Researcher: The binder covers a surface of helices and adjoining loops, with exposed hydrophobic side chains among acidic and polar ones. The target is a carrier domain-containing protein from an Actinomycetes bacterium.

Target sequence: MISDPLELKVVAVVTRELSVPPGSINLLSTSDDVDRWDSLGHLQICMALEAEFGVSPGLEEVGQINSVPAIIEYLRGMGI

Starting minibinder, 66 residues: NSEKSLKDLSEEQRKLFKEFLKEAVPVLKEIRGYFDMSSPEDKAAFDQLVREAVEIVYEEVLKKLQ

Predicted starting complex, target first:
């Protein structure tokens, strides 16, 4: 199913921070598709990304990384 | 952070901002319980409330620079 280590970590971070059941989050999940992914959940995700990967997204990036693919693209762009 | 960059804050201010946000999360979680998050209108209202809370924290931290 998911075998890329970065993809696995991102899905795990989002799942954990949103407190959703295992399997609720996949590589296509977005804030529009996941009810628990509201602005508070998104804030928690961004704080967790900093803790996990050492990144500090600015306000523009926070608004743009509102899906699993966008988060992965952001982290790849940061050299992770 | 709404439309402000964390780069505009000193290192000490950034730490304080994150500390205030960590303290705000449990309160915002409690407040979310008063919203029907399956309702698009309630979700939008809660999302706006979170954005306003973050902006207030950012502005209060920025003032401490001065």

Modeller: Two binder helices and a loop meet that surface. Every structure and outcome here is a computer prediction, not a measurement.

Researcher: What does K18P/K29Q/R32A do?

Modeller: In binder helix 1, K18 forms a salt bridge with target E50 and R32 with target D38, while K29 and R32 touch target L40. The variant is predicted to be harmful, with no reliable placement on the target. Lost salt bridges or proline's disruption of the helix could be responsible.

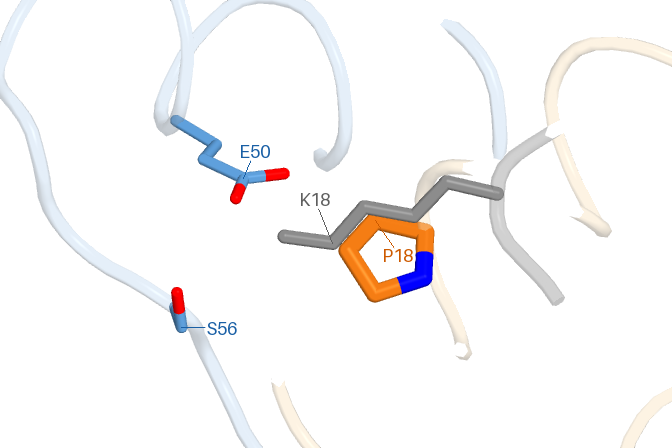
K18P by target E50 and S56, with the old side chain gray, the new one orange and target residues blue. Dashes in these pictures mark polar contacts in a single prediction; only those that persist from model to model count as bonds in the text.

Researcher: And N1D/E3Q, in the binder's loop?

Modeller: N1 grazes target L59, and E3 has no lasting partner. The pair is predicted to be harmless but no improvement, so the starting design stays. Neither new residue holds a contact, which may explain the indifference.

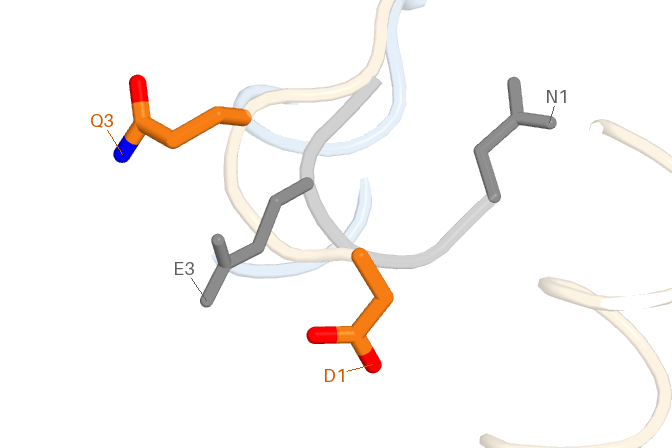
N1D/E3Q, with the old binder overlaid on the new pose and no target residue near enough to draw.

Researcher: What about S5D/K18M/K43R?

Modeller: Loop residue S5 has no steady contact, K18 pairs with target E50, and K43 in helix 2 brushes target V34, D35 and D38. Together the substitutions are predicted to strengthen binding, and this becomes the best design so far.

D5 skims target G58 and L59, and M18 lies against target M47 and E50. R43 hydrogen-bonds to the backbone of target D35 and W37 and rests on D38. Elsewhere, binder K7 and R14 gain salt bridges to target E61 and E50, respectively. Methionine plausibly suits the hydrophobic patch, and arginine the backbone carbonyls, but no substitution can be credited alone.

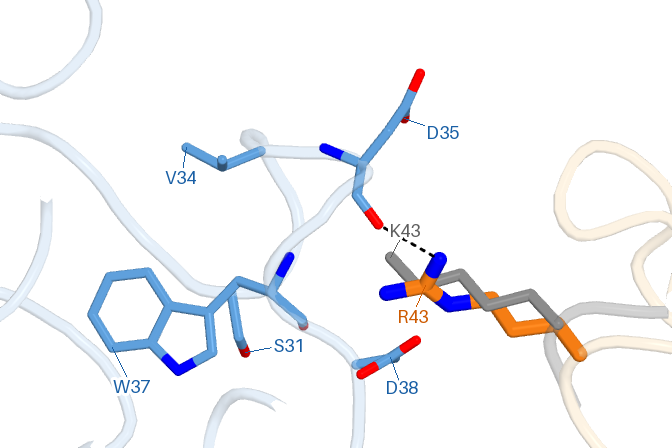
K43R with target S31, V34, D35, W37 and D38.

Researcher: Building on that, how does N1F/D5L/D47L fare?

Modeller: N1 and D5 lightly touch target L59, while D47 in helix 2 hydrogen-bonds to the side chain and backbone of target S39. This variant is predicted to weaken binding greatly, and no dependable complex emerges. Leucine's side chain cannot accept those hydrogen bonds, a likely cost, though the loop changes may contribute.

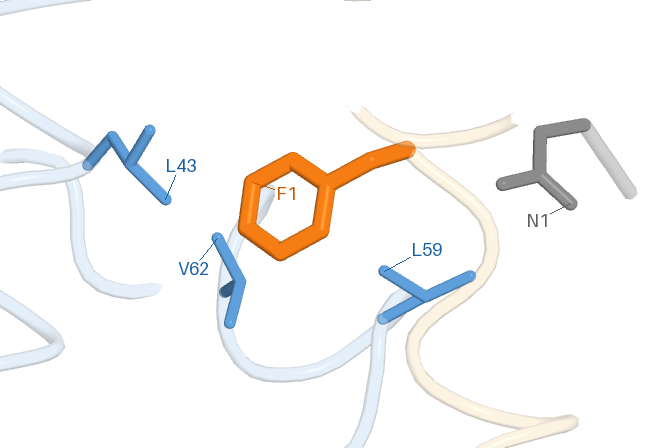
N1F, overlaid on the earlier pose, with target L43, L59 and V62.

Researcher: And R14F/L28F/D47I?

Modeller: In helix 1, R14 pairs with target E50 and hydrogen-bonds to target S56 and the P57 backbone, and L28 rests on target L40. D47 holds target S39. The combination is predicted to be very harmful, leaving the binder's position uncertain. Putting hydrophobic groups at two polar attachment points may be why.

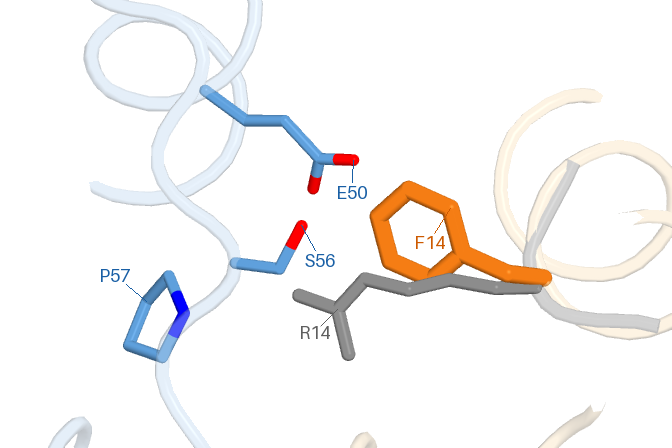
R14F, overlaid on the earlier pose, with target E50, S56 and P57.

Researcher: What happens with L6F alone?

Modeller: L6, in the loop, sits against target L59. Phenylalanine is predicted to weaken binding. It still meets that leucine, but binder K7 and R14 lose their salt bridges, suggesting that the larger ring shifts this end of the binder.

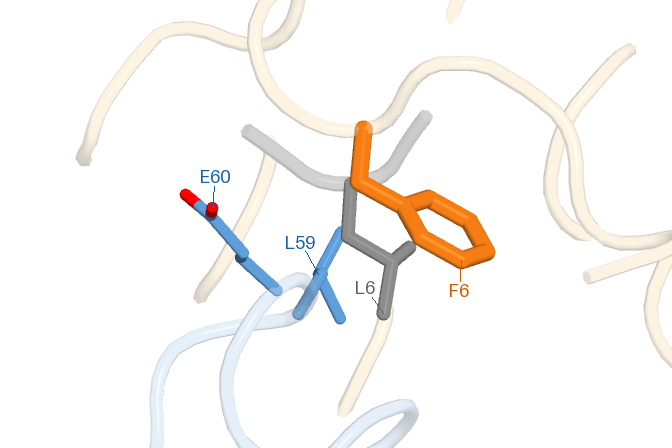
L6F with target L59 and E60, the old binder overlaid on the new pose.

Researcher: How about K7R/K29Y?

Modeller: Loop residue K7 touches target G58 and pairs with target E61, while K29 lies on target L40. The prediction is much weaker binding, without a trustworthy pose. This variant alone cannot separate the two effects.

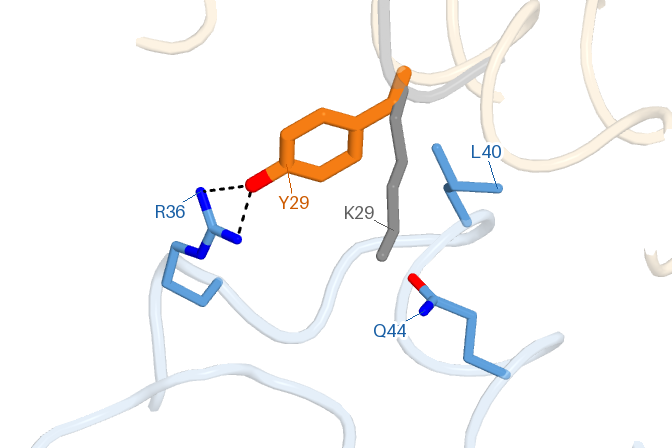
K29Y with target R36, L40 and Q44.

Researcher: And K7R by itself?

Modeller: Replacing that lysine beside target G58 and E61 is predicted to be harmless, with no gain, so K7 stays. Arginine preserves the charge and the salt bridge. That implicates K29Y in the previous variant, perhaps because a rigid ring fits poorly beside target L40.

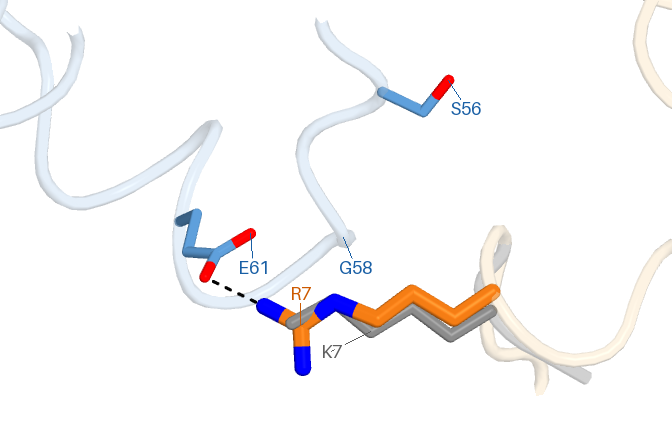
K7R with target S56, G58 and E61.

Researcher: What does K29R/R32P do?

Modeller: K29 contacts target L40, and R32 pairs with target D38 despite the nearby positive charge of target R36. These substitutions are predicted to be severely harmful, and no convincing arrangement appears. Proline removes the charge and probably distorts helix 1, though K29R may share the blame.

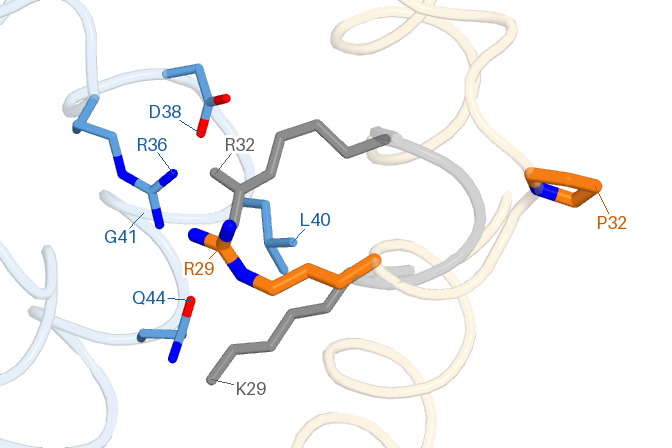
K29R/R32P, overlaid on the earlier pose, with target R36, D38, L40, G41 and Q44.

Researcher: What about L6E/M18Q?

Modeller: L6 covers target L59, and M18 lies across target M47 and E50. Binding is predicted to weaken. E6 only brushes target L59 and E60, and Q18 hydrogen-bonds to target E50 but leaves M47. Binder V50 also loses target L40. The new hydrogen bond apparently cannot repay the lost hydrophobic packing.

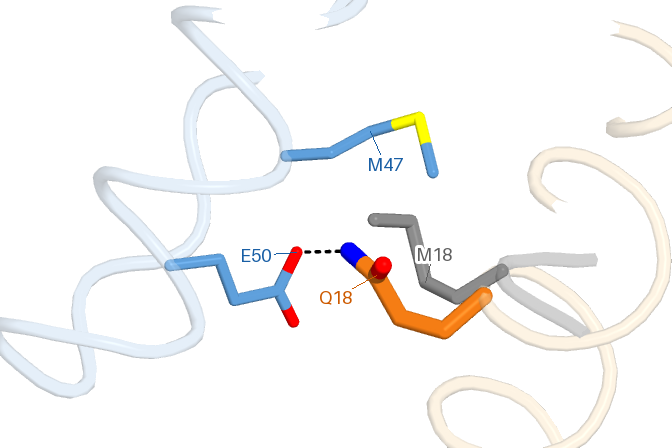
M18Q with target M47 and E50.

Researcher: And L28F/K29G?

Modeller: Both original residues rest against target L40. The pair is predicted to be highly harmful, with no clear docking position. Phenylalanine may crowd that leucine, while glycine removes packing and tends to loosen helices.

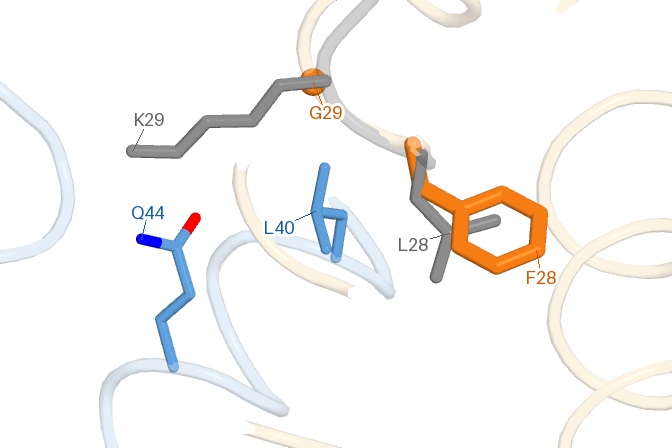
L28F/K29G, overlaid on the earlier pose, with target L40 and Q44.

Researcher: How does V25Y/L28F fare?

Modeller: V25, in helix 1, meets target L40 and Q44, and L28 shares that leucine. A large loss of binding is predicted, and the placement is unreliable. Two aromatic rings may be too bulky here, although L28F never appears alone, so its own effect is unknown.

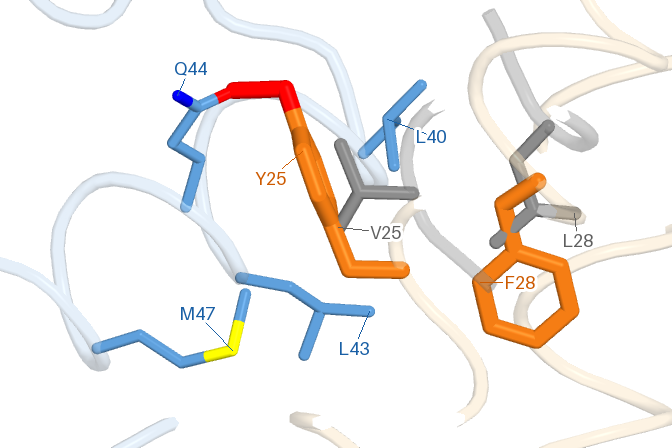
V25Y/L28F with target L40, L43, Q44 and M47.

Researcher: And V25S/L28M, at the same positions?

Modeller: This change to the partners of target L40 is also predicted to weaken binding sharply, giving no credible pose. Serine is small and polar, and methionine is flexible, so shape and hydrophobicity probably matter as well as bulk.

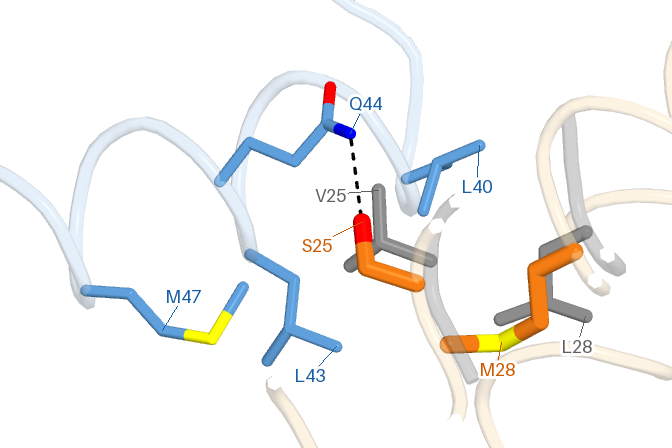
V25S/L28M with target L40, L43, Q44 and M47.

Researcher: What happens with R32F?

Modeller: R32 forms the salt bridge to target D38. This single substitution is predicted to be very harmful, and the binder has no well-defined seat. Phenylalanine cannot pair with aspartate, and the same missing charge could explain the variants carrying alanine or proline here.

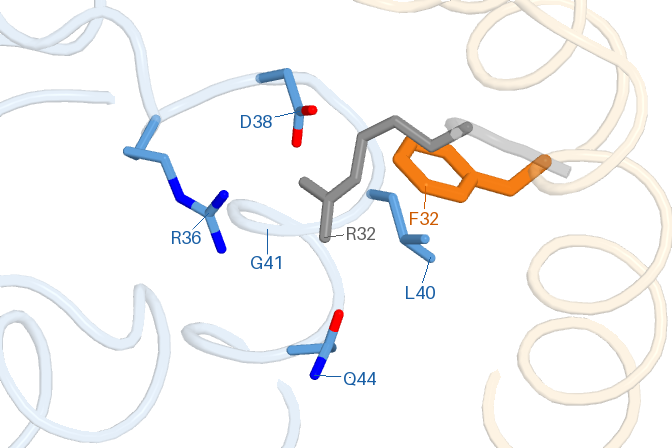
R32F with target R36, D38, L40, G41 and Q44.

Researcher: And R14Y?

Modeller: R14 links target E50, S56 and the P57 backbone. Tyrosine is predicted to be harmful. It keeps only the packing against target S56, so the lost salt bridge and hydrogen bonds are the likely cause.

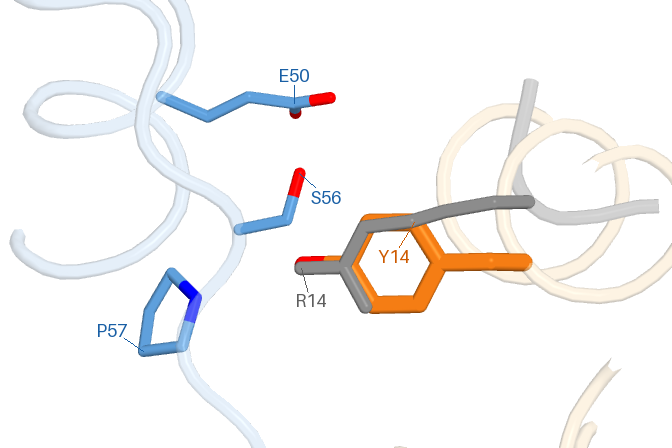
R14Y with target E50, S56 and P57.

Researcher: What about K22R?

Modeller: K22, in helix 1, leans on target M47. Arginine is predicted to be helpful and joins the best design so far. It touches the same methionine, so the contacts do not explain the gain.

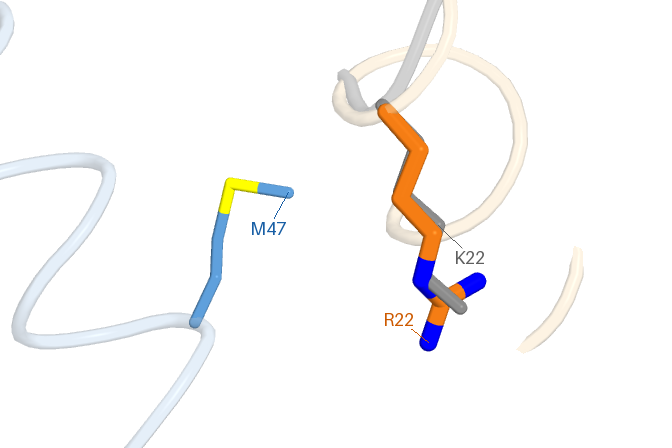
K22R with target M47.

Researcher: How does R22Q/K29Q compare with that?

Modeller: R22 meets target M47, and K29 meets target L40. The pair is predicted to strengthen binding, and both substitutions are kept. Each glutamine retains its predecessor's partner, while binder V25 loses target L40, so the contacts offer no clear reason. Positive charge seems unnecessary at both positions, and the loss with K18P/K29Q/R32A more likely comes from its other substitutions.

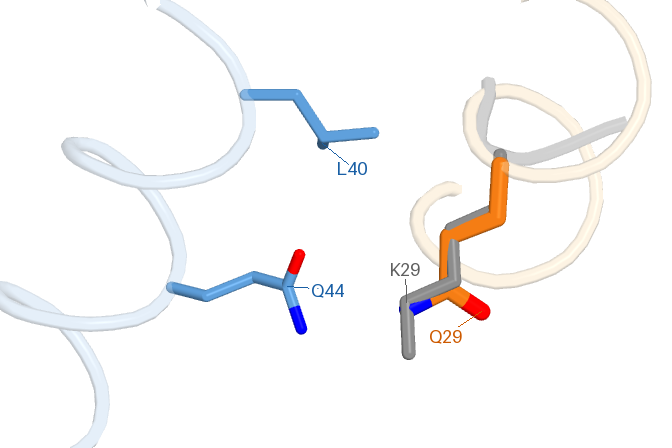
K29Q with target L40 and Q44.

Researcher: Which design is best overall?

Modeller: The one carrying S5D/K18M/K22Q/K29Q/K43R. Its interface is confidently modelled, and its predicted binding is far better than the starting design's.

Final sequence: NSEKDLKDLSEEQRKLFMEFLQEAVPVLQEIRGYFDMSSPEDRAAFDQLVREAVEIVYEEVLKKLQ

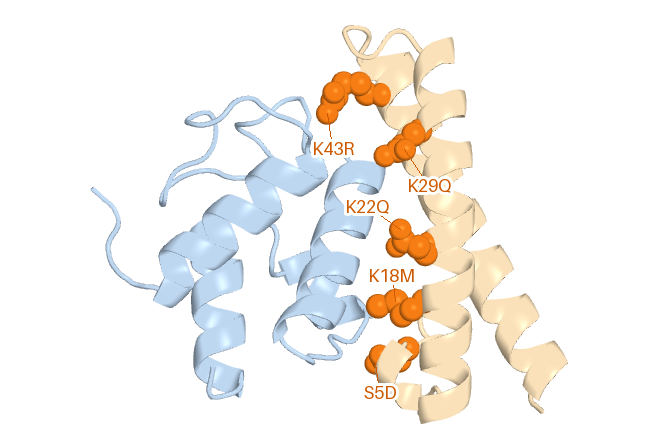
The final complex, with the target pale blue, the binder pale orange and side chains that differ from the start as orange spheres.

Researcher: What does this target want from a binder?

Modeller: The predictions favor a closely fitted hydrophobic center bordered by polar partners. Binder L28, F46 and V50 surround target L40, binder M18, L21 and V25 cover target M47, and binder L6 meets target L59. Glutamine suits binder positions 22 and 29 beside this patch.

Around it, they favor positive side chains at binder positions 7, 14 and 32, facing target E61, E50 and D38, respectively. Binder D47 hydrogen-bonds to target S39, and binder R43 to the backbone of target D35, though neither is varied alone. Avoid aromatic rings at binder positions 6, 14, 29 and 32. On the less direct evidence of combined substitutions, also avoid reshaping V25 and L28, making position 47 hydrophobic, or putting proline or glycine into the contacting face of helix 1.